Mutating a nanobody against a Chloroflexota cold shock domain

The surface covered by this nanobody was an exposed beta-sheet face and its neighbouring loops on a cold shock domain-containing protein from a Chloroflexota bacterium. Domains of this family typically use that face to hold single-stranded nucleic acids. All structures and binding outcomes here were computed, and none has been checked by experiment.

Target: MAQGTISKLTDRGFGFIKQEDGTELFFHRSQVDGDAFDSLTQGQSVTYEKGMGQRSGKEEAQKVSPS

Starting nanobody: QVQLQESGGGLVQAGGSLTLSCAVSGLTSYDNVIGWFRQAPGKEREFVAAINLNSGSTYYTDSVKGRFTISRDNAKNTVFLQMNSLKPEDTAVYYCAAMLGAEYGNPRSPSDYDYWGQGTQVTVSS

Residues are numbered sequentially along each chain, without an antibody numbering scheme. Each round mutated the best design so far, called the baseline. The starting nanobody had no reliable modelled placement on the target.

Round 1 put aspartate in place of the binder's Asn54 in CDR2 and leucine in place of both Met99 and Glu103 in CDR3, and it scored about level with the baseline. Moving a negative charge between loops and adding hydrophobic surface left the placement uncertain, so the start was kept.

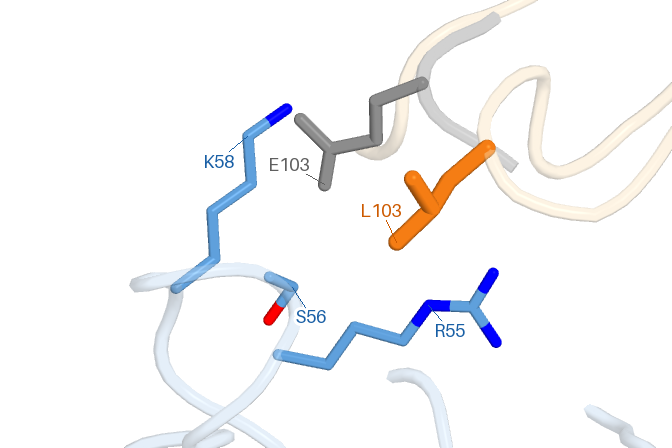
Leucine in place of Glu103, with the old side chain gray, the new one orange, and target residues Arg55, Ser56 and Lys58 blue. In every panel, a dashed line is a polar contact in that particular model; the text goes by what most predictions agree on, which may be fewer bonds.

Phenylalanine in place of Tyr104 and proline in place of Gly105, both in CDR3, were predicted to impair binding in round 2. The pair removed a hydroxyl and restricted a flexible stretch of backbone, but there were no dependable contacts to show which mattered.

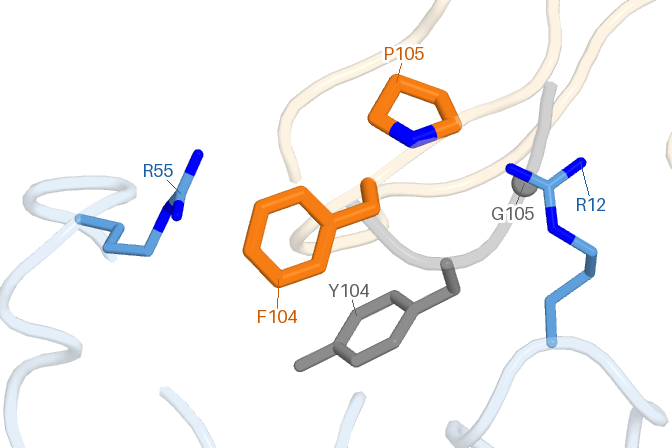
The Phe104 and Pro105 mutations near target Arg12 and Arg55, with the old binder laid onto the new pose.

Round 3 tried aspartate in place of Tyr30 in CDR1, with arginine in place of Tyr104 and proline in place of Tyr115 in CDR3. It scored below the baseline. Three aromatic rings went at once, and the uncertain pose left their separate roles unknown.

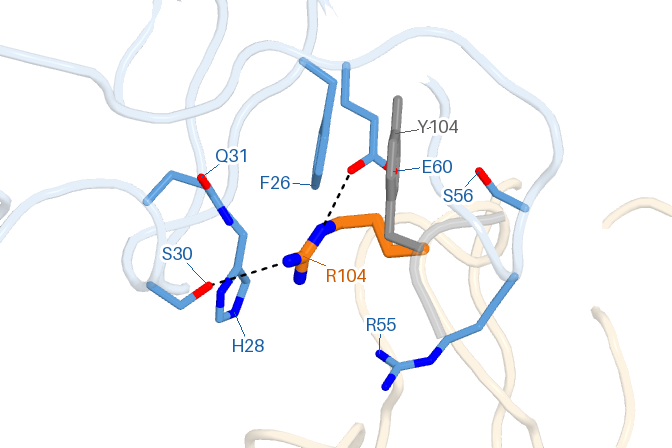
Arginine in place of Tyr104 near target Phe26, His28 and Arg55, with the old binder laid onto the new pose.

In round 4, tryptophan in place of Leu27 in CDR1 and alanine in place of Asp112 in CDR3 were predicted to impair binding. One added bulk and the other removed a charge, with no settled interface to explain the loss.

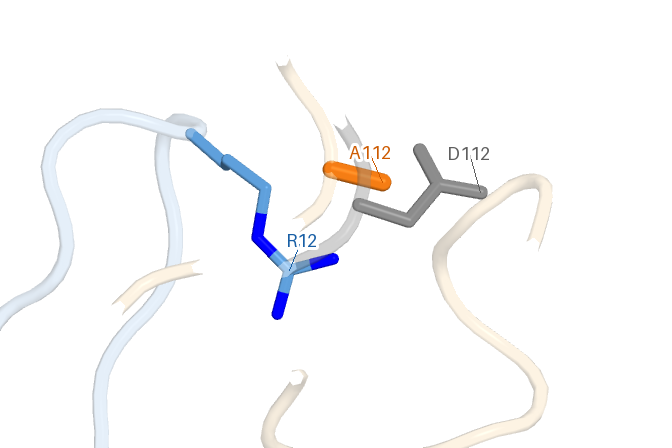
Alanine in place of Asp112, shown with target Arg12.

Aspartate in place of Thr28 in CDR1, alone in round 5, left predicted binding essentially unchanged. A short acidic side chain here did not settle the nanobody on the target and was not kept.

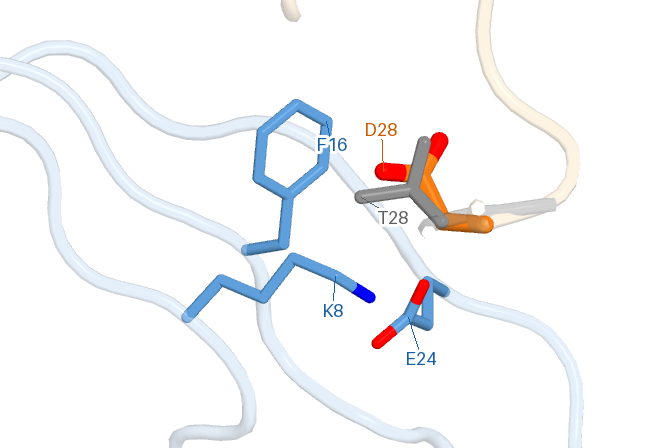
Aspartate in place of Thr28, shown with target Lys8, Phe16 and Glu24.

Round 6 put phenylalanine in place of Leu27 and scored about the same as the baseline. The ring seemed tolerated, though the placement stayed uncertain.

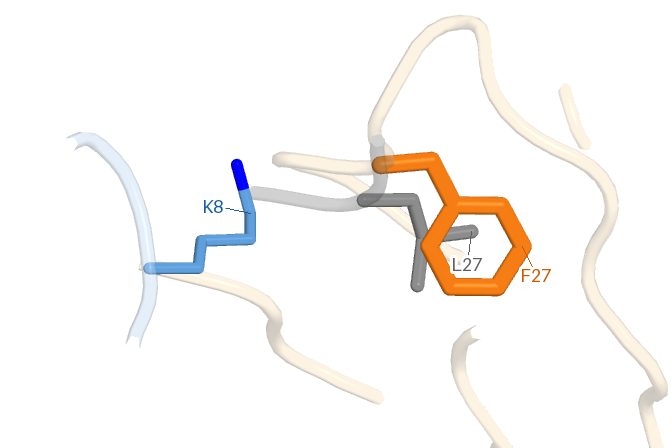
Phenylalanine in place of Leu27, shown with target Lys8.

With aspartate in place of Ser111 and glutamate in place of Asp112, round 7 scored below the baseline. CDR3 gained one acid and had another lengthened, but neither formed a contact that could be trusted.

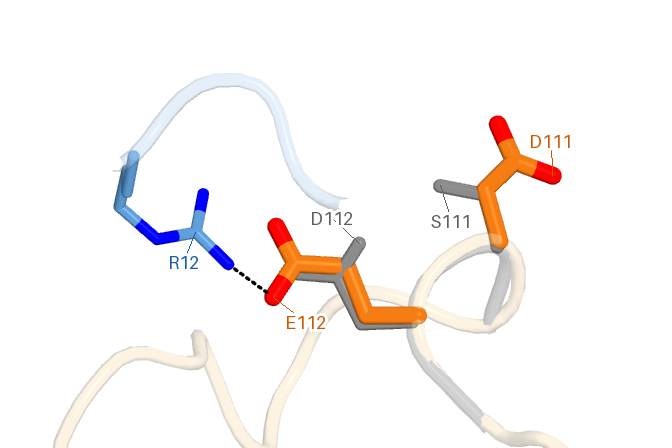
The Asp111 and Glu112 mutations near target Arg12, with the old binder laid onto the new pose.

Round 8 placed histidine at Leu100, leucine at Gly105 and serine at Asp112, a set predicted to impair binding. These changed the polarity, flexibility and charge of CDR3 together, and the unsettled model could not separate the effects.

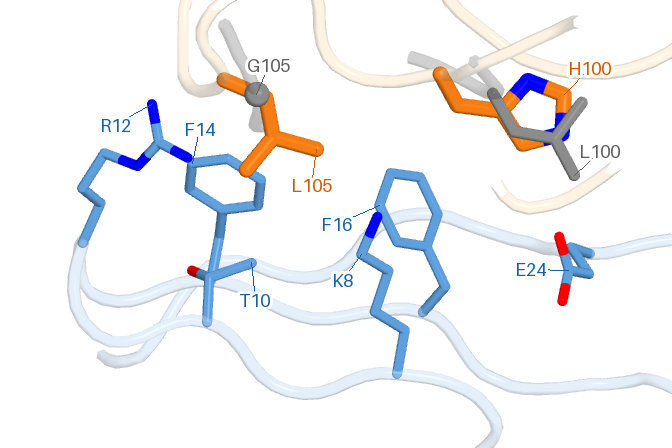
The His100 and Leu105 mutations, shown with target residues including Arg12, Phe14 and Phe16.

Proline in place of Leu27, aspartate in place of Glu103 and alanine in place of Asp112 scored below the baseline in round 9. Again no reliable pose emerged. Every variant lacking Asp112 had fared worse, although each carried other mutations too. The starting sequence remained the baseline.

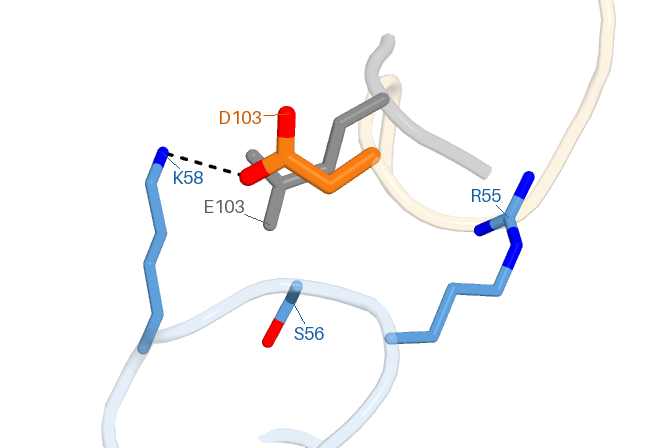
Aspartate in place of Glu103, shown with target Arg55, Ser56 and Lys58.

Round 10 put tyrosine in place of Thr28 and was predicted to improve binding. The nanobody now had a credible pose, with Tyr28 resting against the target's Lys8, Phe16 and Glu24. A tyrosine ring can lie against both a phenylalanine and the hydrocarbon stems of charged residues, which probably explains why it helped where the short aspartate had not. This single mutation gave the new baseline.

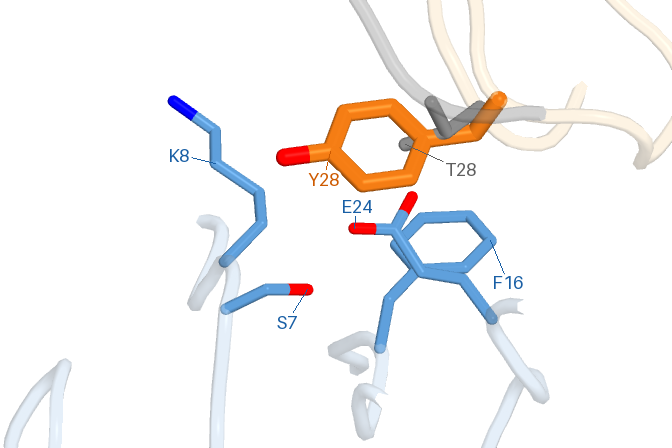
Tyrosine in place of Thr28, shown with target Ser7, Lys8, Phe16 and Glu24.

Round 11 combined aspartate in place of Asn54, aspartate in place of Met99 and alanine in place of Gly101, and it scored far above the baseline. Asn54 had made no consistent contact, whereas Asp54 formed a salt bridge with the target's Lys58. Met99 had only grazed the target's Arg12, and Asp99 formed a salt bridge with it. Gly101 had brushed Arg12 and Phe14, while alanine's methyl group sat against the target's Phe14 and Phe26.

The surroundings shifted too. The binder's Asp31, Glu103 and Asp114 gained packing against Lys58, Ser56 and Arg12, respectively. Its Tyr30 came off Lys58, Tyr104 came off Phe14, and Leu100 lost a backbone hydrogen bond to Arg12. Pairing acids with the target's basic residues while filling a small gap over its rings was a plausible source of the gain, but no one mutation could be credited. Asp54 had also been in the neutral round 1, so any benefit from it probably depended on context. All three were carried forward.

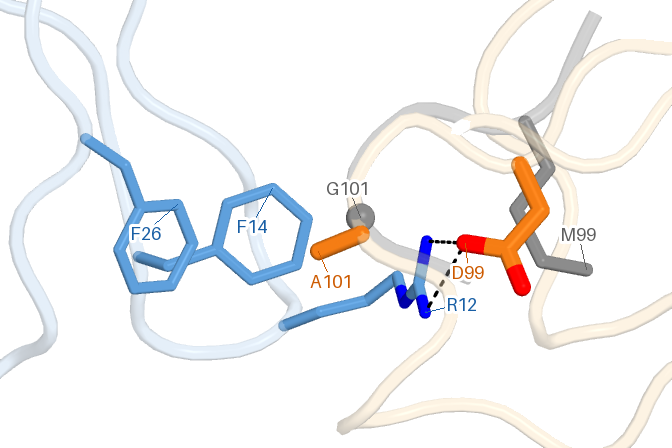
The Ala101 and Asp99 mutations, shown with target Arg12, Phe14 and Phe26.

Serine in place of Tyr104, in round 12, was predicted to impair binding severely. Tyr104 had lain against the target's Phe26, His28 and Arg55 and made a backbone hydrogen bond to Arg12. With serine, the nanobody no longer had a reliable pose. Serine retains a hydroxyl but has neither the ring nor the reach, so the large aromatic side chain appeared to be an anchor.

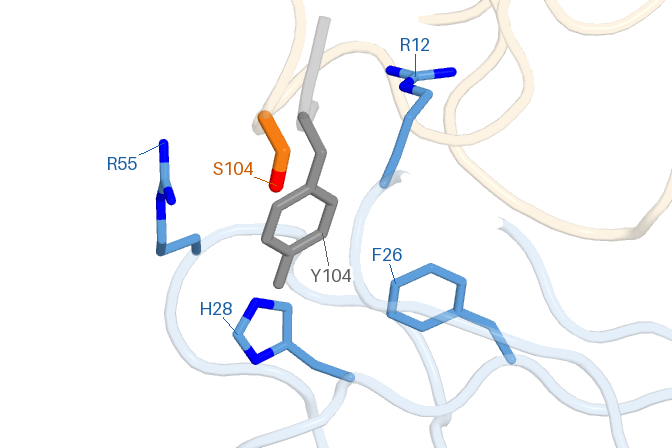
Serine in place of Tyr104, shown with target Arg12, Phe26, His28 and Arg55.

Round 13 used glycine in place of Asp31 in CDR1 and threonine in place of Tyr104, and it scored far below the baseline. Asp31 had packed against the target's Lys58 and formed a salt bridge with it, neither of which a glycine can do with its lone hydrogen. The pose again became uncertain. Given round 12, losing the tyrosine may have been enough, so the cost of Gly31 stayed unclear.

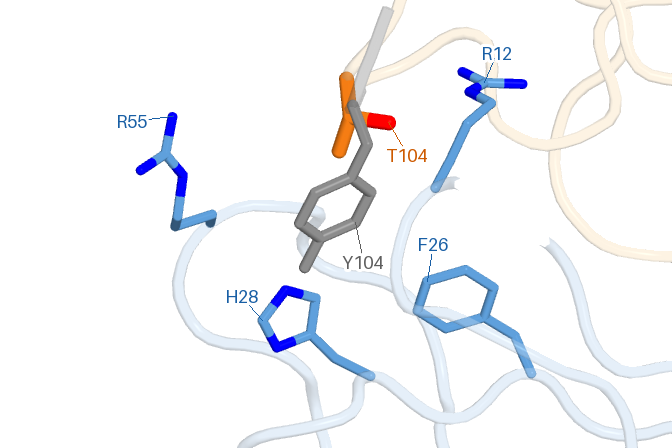
Threonine in place of Tyr104, shown with target Arg12, Phe26, His28 and Arg55.

In round 14, alanine in place of Glu103 and leucine in place of Arg108, both in CDR3, were predicted to improve binding greatly. Glu103 had packed against the target's Arg55 and Ser56. Ala103 kept both contacts and added a backbone hydrogen bond to Arg55. The binder's Tyr30 gained a hydrogen bond to Ser56, plus packing and a backbone hydrogen bond with Lys58, while Asp31 gave up its salt bridge to that lysine.

A small side chain may have let the loops sit closer, consistent with the lack of gain in the earlier leucine and aspartate variants at 103. Position 108 made no steady contact as either residue, but removing a positive charge could have helped indirectly against this basic patch. The two effects were not separated, and both mutations entered the baseline.

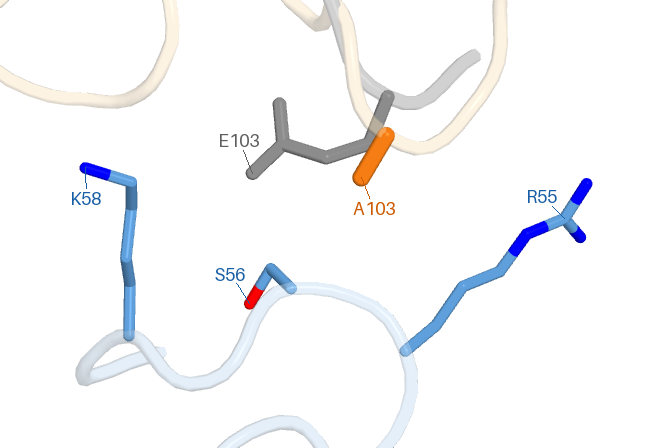
Alanine in place of Glu103, shown with target Arg55, Ser56 and Lys58.

Tyrosine in place of Asp99, glutamate in place of Asp112 and phenylalanine in place of Tyr115 scored far below the baseline in round 15. Asp99 had formed a salt bridge with the target's Arg12, Asp112 had a backbone hydrogen bond to the same arginine, and Tyr115 had packed against and hydrogen bonded to the target's Lys8. No dependable pose survived. The missing charge at 99 and hydroxyl at 115 were both plausible causes, and the longer acid at 112 may have disturbed the loop.

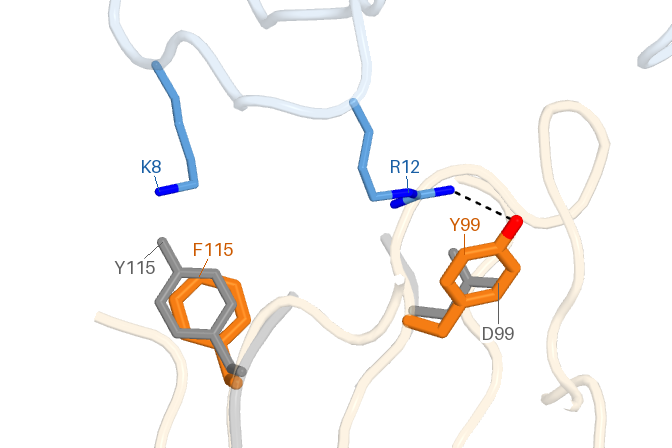
The Tyr99 and Phe115 mutations, shown with target Lys8 and Arg12.

Round 16 put isoleucine in place of both Tyr30 and Leu100, and was predicted to impair binding sharply. Ile30 still touched the target's Phe16, Phe26, Ser56 and Glu60, but lost tyrosine's hydrogen bonds to Ser56 and Glu60, along with its packing and backbone hydrogen bond at Lys58. Ile100 kept leucine's contacts with Phe14 and Phe16 and also reached Lys8, and the binder's Asp31 regained its salt bridge with Lys58. Those additions did not compensate. The lost contacts pointed to position 30 as the likelier cause, suggesting that hydrophobic contact alone was insufficient there.

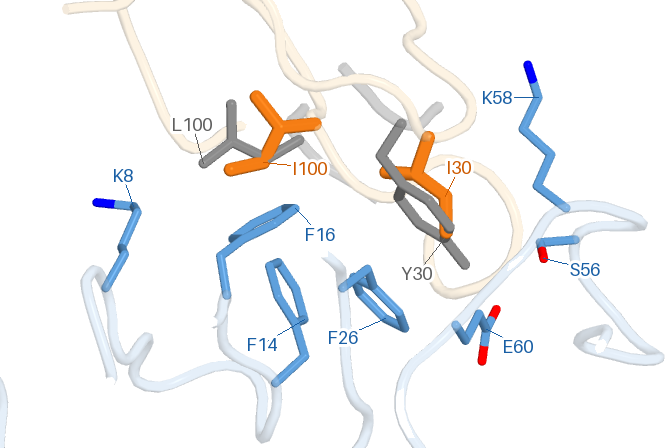
The Ile30 and Ile100 mutations, shown with target residues including Phe14, Phe16, Phe26, Ser56, Lys58 and Glu60.

With glutamate in place of Tyr28 and isoleucine in place of Asp31, round 17 scored far below the baseline. Tyr28 had covered the target's Lys8, Phe16 and Glu24, and Asp31 had rested on Lys58, but the variant had no trustworthy placement. Losing the ring and bringing an acid near Glu24 could explain this, in line with round 10, though Ile31 also removed a negative charge beside Lys58.

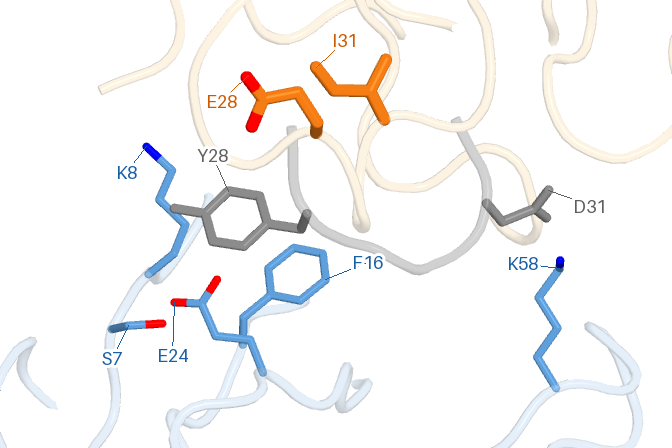
The Glu28 and Ile31 mutations near target Lys8, Phe16, Glu24 and Lys58, with the variant laid onto the earlier design's pose.

Round 18 tried lysine in place of Ser29 in CDR1 and valine in place of Leu100, and predicted binding hardly changed. Ser29 had only just reached the target's Glu24, and Lys29 found no stable partner. Val100 kept the contacts with Phe14 and Phe16, while the binder's Ala103 and Tyr115 lost packing against Arg55 and Lys8, respectively. The tolerance of a branched valine supported the idea that round 16 suffered mainly at position 30. Neither mutation was kept.

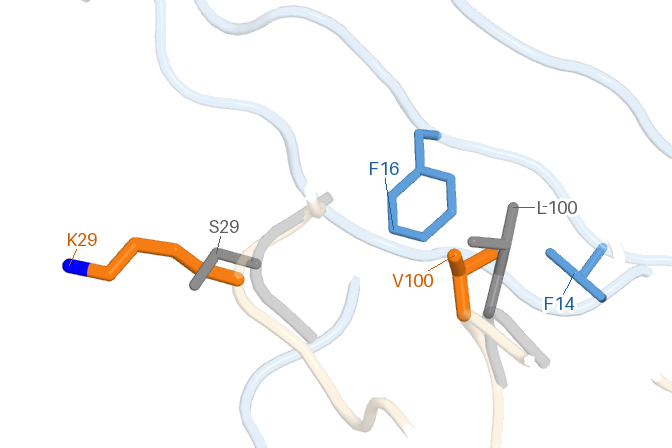
The Val100 and Lys29 mutations, shown with target Phe14 and Phe16.

The best design overall was the one from round 14, carrying Tyr28, Asp54, Asp99, Ala101, Ala103 and Leu108. It scored far above the start and had a confidently modelled interface.

Final nanobody: QVQLQESGGGLVQAGGSLTLSCAVSGLYSYDNVIGWFRQAPGKEREFVAAINLDSGSTYYTDSVKGRFTISRDNAKNTVFLQMNSLKPEDTAVYYCAADLAAAYGNPLSPSDYDYWGQGTQVTVSS

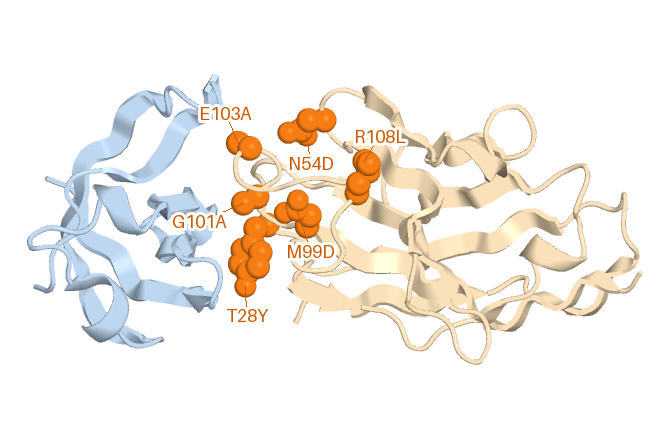
The whole final complex, with the target pale blue, the binder pale orange, and side chains that differ from the start as orange spheres.

The predictions favored a binder that covered the target's aromatic patch of Phe14, Phe16, Phe26 and His28 and met the charges around it. Tyrosines at binder positions 28 and 104 had the clearest support, each from a single mutation. Tyr30 and Tyr115 appeared to suit the rim by combining packing with hydrogen bonds. Between the rings, the models favored leucine or valine at 100 and a small alanine at 101, with another alanine at 103 beside the target's Arg55 and Ser56. Acids suited the basic residues, with Asp54 and Asp31 at the target's Lys58, and Asp99, Asp114 and the backbone contact from Asp112 at its Arg12.

The changes to avoid, by the same predictions, were trading those tyrosines for small, aliphatic or acidic side chains and disturbing the aspartates around Arg12, though much of that evidence came from combined mutations. Extra charge or hydrophobic surface without a partner on the target brought no clear predicted benefit of its own.